# Designing a minibinder for a bacterial DUF2231 domain-containing protein

Target sequence: MELKLYHLHPAAVHFPIALLTLGAAAAGLRLRKDSPVWLAKAESWLLWLGTFAAWTTLGLGLLAEKTAPHVAMAWEVLADHETLAWWTCAAFSVLSSLRVFVVKTGRDGVQGRWFQIALWATGLALLVATAMHGAELVYGFGMGVGAP

Starting binder: KIIISIIMLVILFIFAAFQKIFFVFFKRFLRIQAQQLKQEIKENPDLSKEEKKKIEEKVKELLEEIKEVDKEQKKQDKINIITFITQLIKAIK

Computed backbone of the complex, before any changes:
Amino acid sequence: MELKLYHLHPAAVHFPIALLTLGAAAAGLRLRKDSPVWLAKAESWLLWLGTFAAWTTLGLGLLAEKTAPHVAMAWEVLADHETLAWWTCAAFSVLSSLRVFVVKTGRDGVQGRWFQIALWATGLALLVATAMHGAELVYGFGMGVGAP
Amino acid sequence: KIIISIIMLVILFIFAAFQKIFFVFFKRFLRIQAQQLKQEIKENPDLSKEEKKKIEEKVKELLEEIKEVDKEQKKQDKINIITFITQLIKAIK
Repeated sequence: MELKLYHLHPAAVHFPIALLTLGAAAAGLRLRKDSPVWLAKAESWLLWLGTFAAWTTLGLGLLAEKTAPHVAMAWEVLADHETLAWWTCAAFSVLSSLRVFVVKTGRDGVQGRWFQIALWATGLALLVATAMHGAELVYGFGMGVGAP
Repeated sequence: KIIISIIMLVILFIFAAFQKIFFVFFKRFLRIQAQQLKQEIKENPDLSKEEKKKIEEKVKELLEEIKEVDKEQKKQDKINIITFITQLIKAIK
């Protein structure tokens, strides 16, 4: 086994998952009445840092793809994984931009929270889908190569 | 007014995202079925030549269905892009 640049992608993937999952939890807790004021800041910073980490992880994943073998079934999974990864980054970028806007304009009110929760749910669904296809690449790649 | 337009655009984005998730998972389901059938041939050496041929035909059918789902996915991607652009133009007016 060689320690190469493409090993950074699996290692880096934990950061966006952890940060964005915690951010989603903070966003969900803000739906409660009497939520602490610091939760809004926590949600925003977890989202912004998680989005940055997601883009970094995407970049490392694209770099790792250049060295991956291209088997027909693995190629399909890789293409779907990459597409879902782009959608994931886009979704959290949209949500991040919205959070900047509502924080700067003071419009982070109750009426807008459900719209933001919908975006959080969409982004988390995309994140899970991306992770599942990433896991399939590792599992299917090892099993597929061993069983021609 | 402008807020309503932004909401509509984000709703279209969310719809397209979930549609993408659906197509990807449906292809995943079909792929797993094809892999299971391929494994059955490998693990059952007692299968007759006719039985192996039937399983191979089913695997080919599943792989072709994956291609059809992929084609439909690309068609829906084009429809979603056109819809998004149309809604964006309406938002400008």

All structures and binding effects described here are computed predictions, not experimental findings.

1. What does Ile14Phe do to the starting binder? Predicted affinity falls sharply. Ile14, in the binder's first helix, rests against the target's Ala118 and Leu119, whereas the Phe variant cannot be placed reliably on the target. The site may suit a compact, branched side chain better than a rigid ring. The starting design remains the incumbent, the best so far.

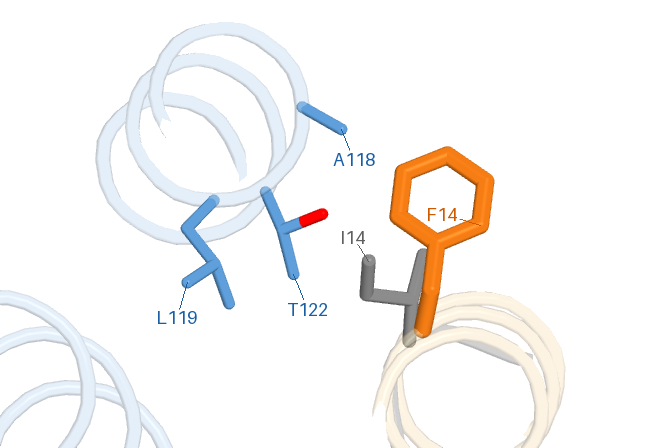
Ile14Phe near Ala118, Leu119 and Thr122, with the old side chain gray, the new one orange and target residues blue. The close-ups each come from a single predicted structure, whose polar contacts are dashed; some don't hold up in repeat predictions, and the text doesn't count them.

2. How does Ile7Phe/Val10Ile fare in this round? It ranks lower and is dropped. The incumbent's Ile7 and Val10 both touch the target's Phe115, and Val10 also reaches Leu119. The variant's position is uncertain, so contacts cannot show which swap is responsible.

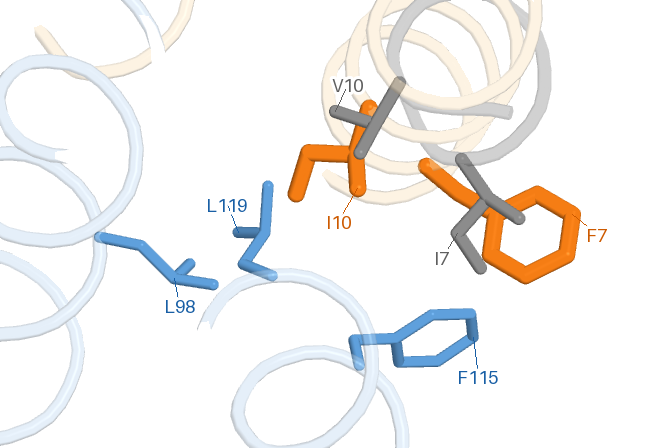
Ile7Phe/Val10Ile beside the target's Leu98, Phe115 and Leu119.

3. What follows from Ile21Val? Predicted binding is greatly reduced, so Ile21 stays. It nestles against the target's Ala125 and Leu126, and with Val no dependable complex emerges. Val is just one carbon smaller, which suggests that this hydrophobic patch needs the full reach of Ile.

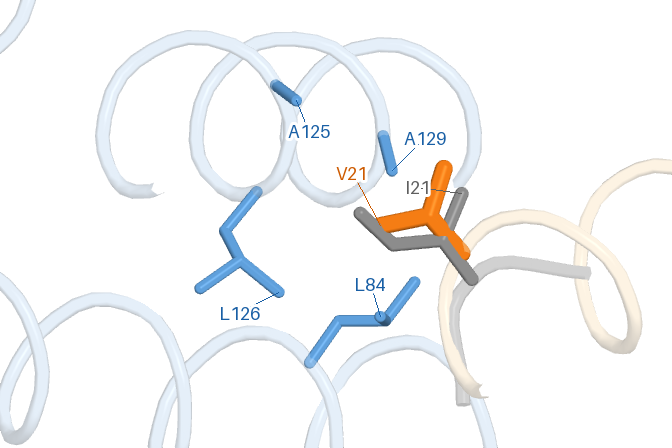
Ile21Val with the target's Leu84, Ala125, Leu126 and Ala129.

4. How does Ile14Met/Arg28Glu compare? The pair ranks far lower and is discarded, with no clear binding arrangement. Met replaces the branched side chain at the target's Ala118 and Leu119, while Glu puts a negative charge where Arg28 formed a salt bridge with the target's Glu136. Poorer fit, repulsion or both could be at work.

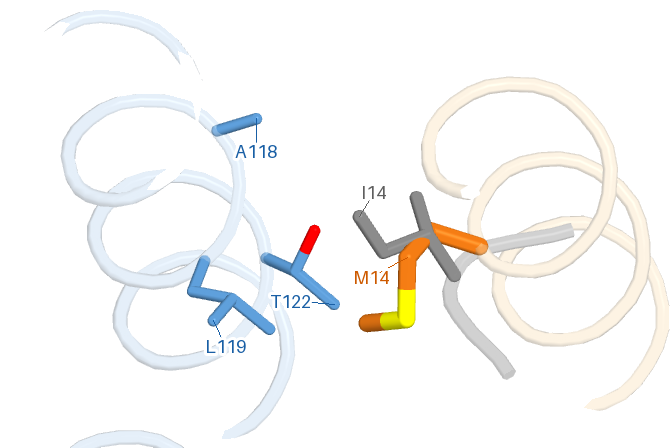
Ile14Met, laid onto the earlier design's pose, near the target's Ala118, Leu119 and Thr122.

5. What happens with Ile7Trp? This swap is expected to reduce affinity, and the incumbent stands. Ile7 lies against the target's Phe115, but the Trp variant's placement is too doubtful to reveal what the new ring does.

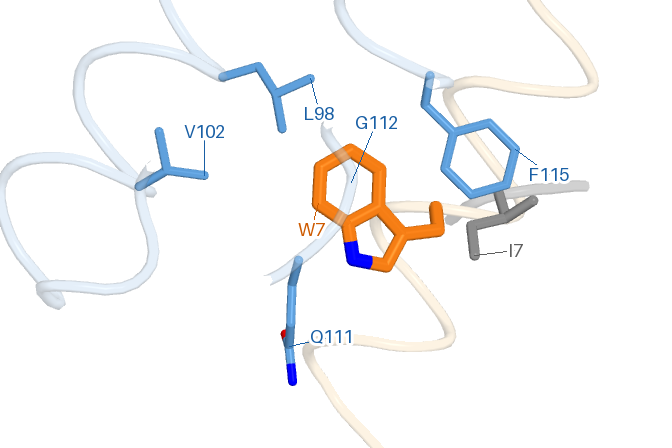
Ile7Trp amid the target's Leu98, Val102, Gln111, Gly112 and Phe115.

6. Where does Phe25Met/Ile32Met rank? It ranks higher and becomes the incumbent. Met25 keeps Phe's contacts with the target's Ala129 and Met132 but gives up His133. Met32 reaches the target's Glu136, where Ile had no lasting contact. The binder's Arg28 also gains Met132, while its Leu63 leaves the target's Met73. Flexible Met side chains may settle more easily here, though neither swap can be credited alone.

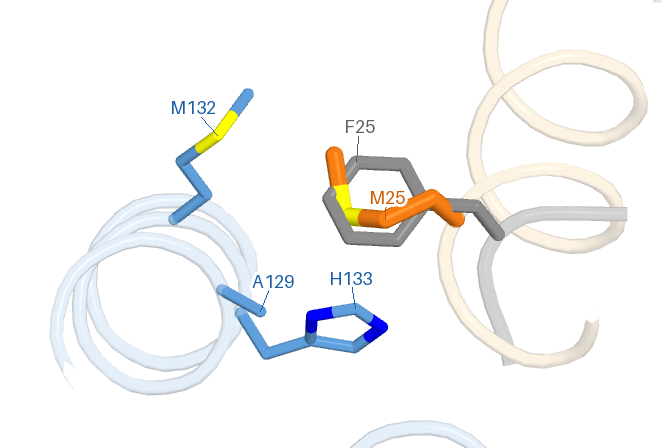
Phe25Met facing the target's Ala129, Met132 and His133.

7. What comes of Ile11Asp/Met25Phe? Predicted affinity drops steeply, and the incumbent is kept. Neither Ile11 nor Asp11 holds a steady contact, and Phe25 touches the target's Ala129 and Met132 just as Met does. The binder's Met32 loses Glu136, though its Lys27 gains a salt bridge to Glu76 and its Gln73 a hydrogen bond to Asp80. These contacts hardly explain the drop; a charge among the helix's hydrophobic residues may be costly.

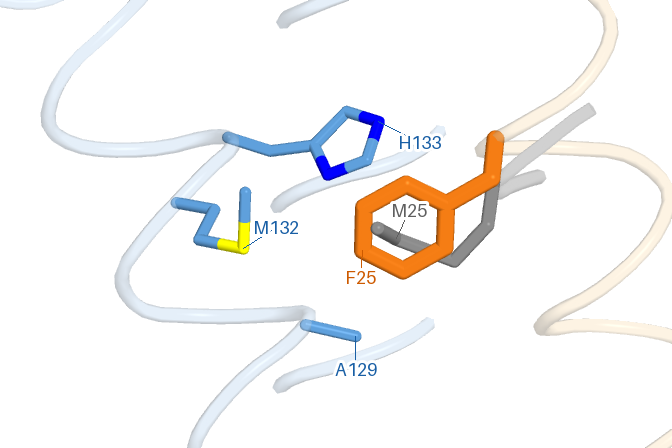
Met25Phe alongside the target's Ala129, Met132 and His133.

8. What is the effect of Lys20Asp/Arg28Gln? Predicted binding is much reduced, and both swaps are rejected. In the incumbent, Lys20 touches the target's Thr83, while Arg28 lies along Met132 and His133 and pairs with Glu136. The variant has no trustworthy placement. Both new side chains are shorter and polar, so lost packing may matter as well as altered charge.

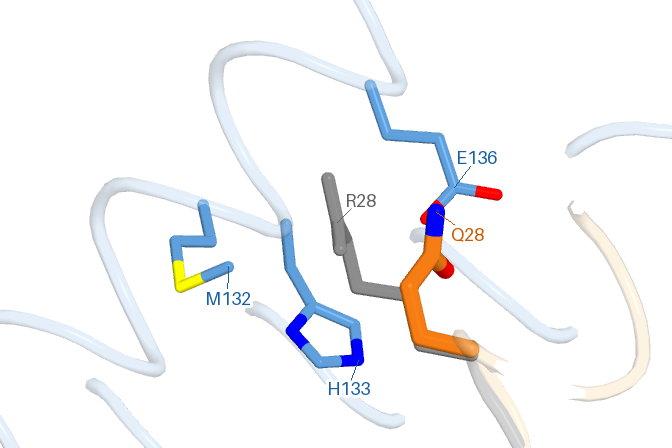
Arg28Gln, laid onto the earlier design's pose, by the target's Met132, His133 and Glu136.

9. How does Asp70Arg, in the binder's second helix, perform? Predicted affinity rises, making this the new incumbent. Asp70 had no stable contact, whereas Arg70 forms a salt bridge with the target's Glu76, and the binder's Lys27 now pairs with Glu76 too. A long, positive side chain probably complements this acidic patch better than a short, negative one.

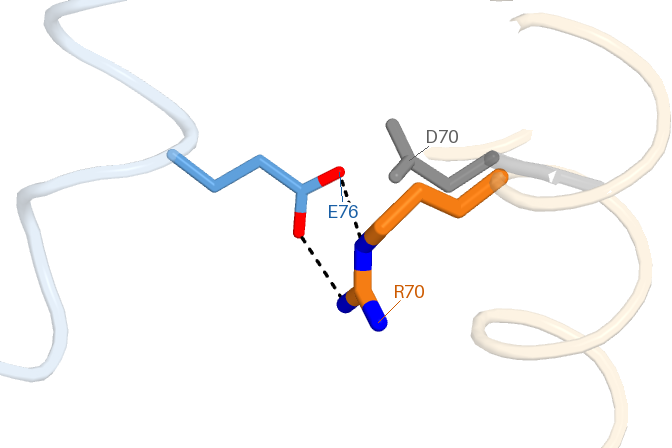
Asp70Arg and the target's Glu76.

10. What does Phe18Trp/Ile92Ala bring? The pair is expected to enhance affinity and is carried forward. Trp18 preserves Phe's packing against the target's Thr122 and Ala125 and adds a hydrogen bond to Thr122, something a Phe ring cannot offer. The binder's Ile11 gains Phe115, while its Ala17 loses Leu126. Position 92 has no steady contact either way, so Trp18 is the likelier contributor, but it is not tested alone.

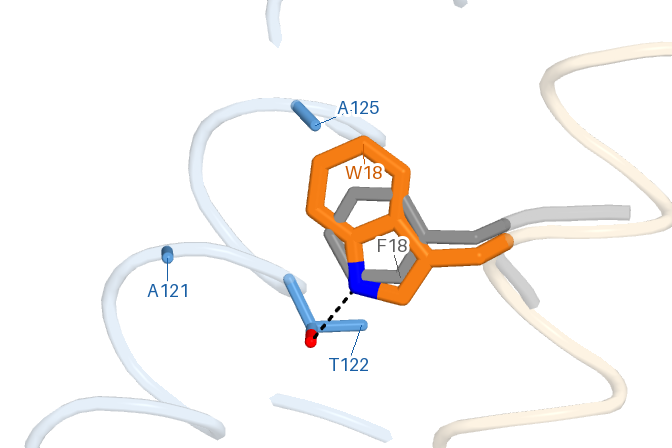
Phe18Trp next to the target's Ala121, Thr122 and Ala125.

11. How does this round's Phe13Leu/Arg31His turn out? It ranks far below the incumbent and is set aside. Phe13 covers the target's Trp87, Ala90 and Ala91, while Arg31 touches Val77 and forms a salt bridge with Glu136. The variant's binding arrangement is unresolved. Leu offers less surface, and His is shorter and usually neutral, so either swap could be to blame.

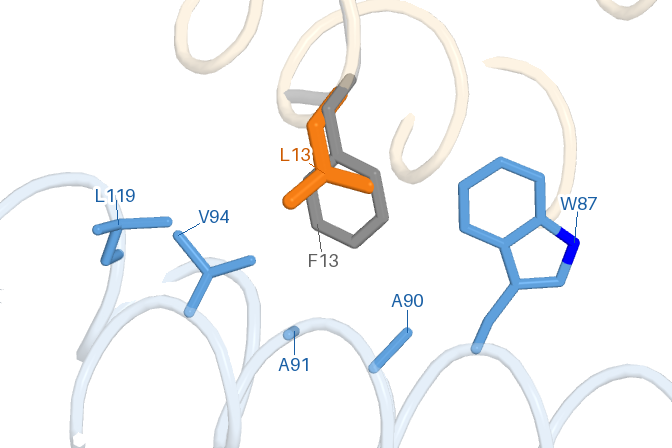
Phe13Leu with the target's Trp87, Ala90, Ala91, Val94 and Leu119.

12. What about Ile7Tyr/Val10Ile? Predicted binding is essentially unchanged, so the incumbent holds. Tyr7 retains the contact with the target's Phe115, and position 10 shifts from Phe115 to Leu119. Ring size alone therefore seems not to explain rounds 2 and 5, although those began from an earlier design.

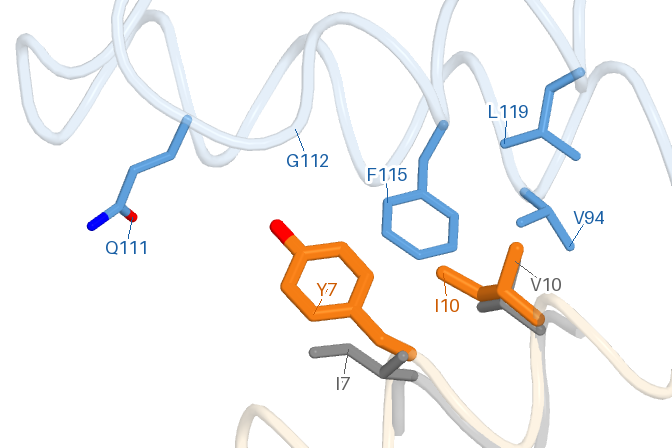
Ile7Tyr/Val10Ile near the target's Val94, Gln111, Gly112, Phe115 and Leu119.

13. Does Arg28Met/Gln73Glu alter the ranking? It ranks about level and is not adopted. Met28 loses the salt bridge but still lies against the target's Met132, His133 and Glu136. The binder's Gln73 only grazed the target's Asp80, and Glu73 brings a like charge near it. The binder's Lys27 and Met32 lose their packing on Glu76 and Glu136, respectively. Alongside rounds 4 and 8, this suggests that packing by a long side chain matters more at position 28 than positive charge.

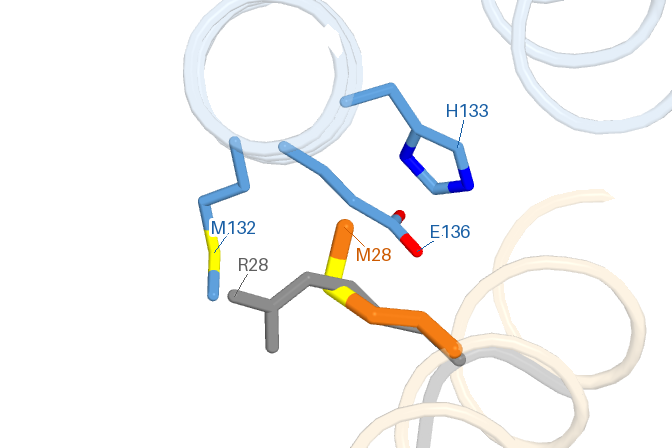
Arg28Met against the target's Met132, His133 and Glu136.

14. What results from Met8Ala/Lys27Ala? Predicted affinity falls, leaving the incumbent in place. Position 8 makes no consistent contact before or after. Lys27 formed salt bridges with the target's Glu76 and Asp80, which Ala cannot do. That loss is the likelier cause, even though the binder's Arg70 picks up a bridge to Asp80.

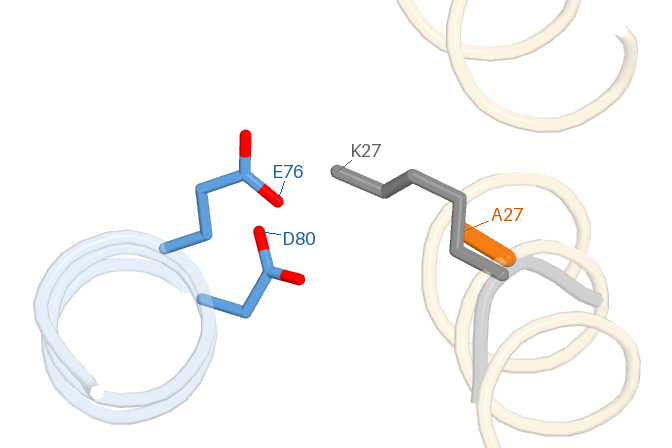
Lys27Ala opposite the target's Glu76 and Asp80.

15. What does Val24Ile change? Predicted affinity holds about steady, and Val24 stays. Ile keeps Val's contacts with the target's Asp80, Leu84 and His133 and adds Thr83, while the binder's Lys27 stops packing against Glu76. The site apparently has room for the extra carbon without rewarding it.

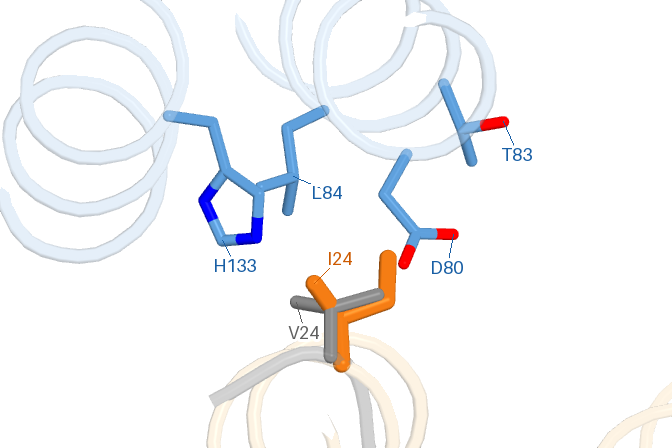
Val24Ile among the target's Asp80, Thr83, Leu84 and His133.

16. How does Lys27His/Arg70Asp measure up? It is expected to reduce affinity greatly and is not kept. The incumbent's Lys27 pairs with the target's Glu76 and Asp80, and its Arg70 with Glu76. The variant cannot be positioned with any certainty. Removing both positive charges and restoring a negative one probably leaves this acidic patch poorly matched.

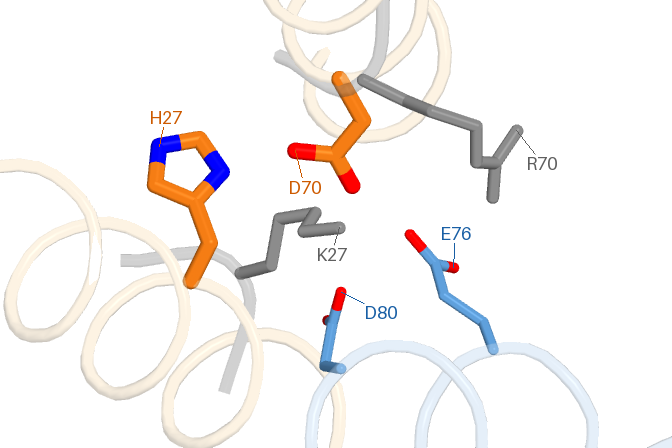
Lys27His/Arg70Asp, laid onto the earlier design's pose, near the target's Glu76 and Asp80.

The best design overall comes from round 10 and carries Phe18Trp/Phe25Met/Ile32Met/Asp70Arg/Ile92Ala. It ranks far higher than the start, and its interface is predicted with confidence.

Final binder: KIIISIIMLVILFIFAAWQKIFFVMFKRFLRMQAQQLKQEIKENPDLSKEEKKKIEEKVKELLEEIKEVRKEQKKQDKINIITFITQLIKAAK

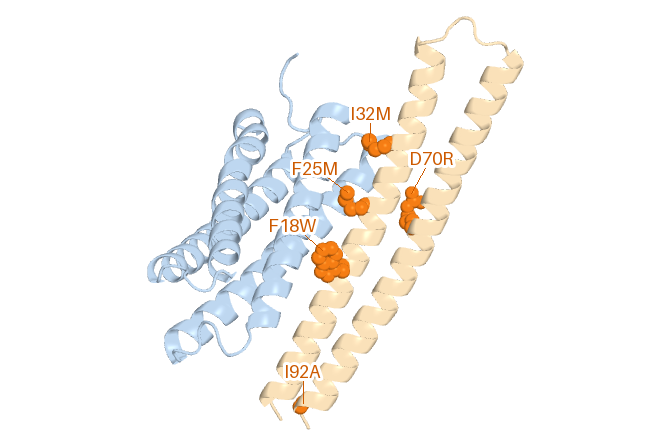
The whole final complex, with the target pale blue, the binder pale orange and side chains that differ from the start as orange spheres.

For this target, the predictions favor a closely fitted hydrophobic face on the binder's first helix. Ile14 against the target's Leu119 and Ile21 against Ala125 and Leu126 appear especially sensitive. Phe13 covers the target's Trp87, Ala90 and Ala91, and Trp18 offers both packing and a hydrogen bond at Thr122. Met25 and Met32, favored as a pair, extend the face to the target's Ala129, Met132 and Glu136.

The predictions also favor positive side chains at the target's acidic residues: Lys27 for Glu76 and Asp80, Arg70 for Glu76, and Arg31 for Glu136. Binder position 28 seems to need a long side chain, Arg or Met. Position 24 accepts Val or Ile, and Tyr7 with Ile10 is tolerated.

The changes to avoid, according to the predictions, are Phe at binder position 14, Val at 21, Trp at 7 and Asp at 70. Evidence from paired swaps also argues, less firmly, against Phe7, Met14, acidic residues at 11, 20 or 28, and shorter side chains at 13, 27, 28 or 31.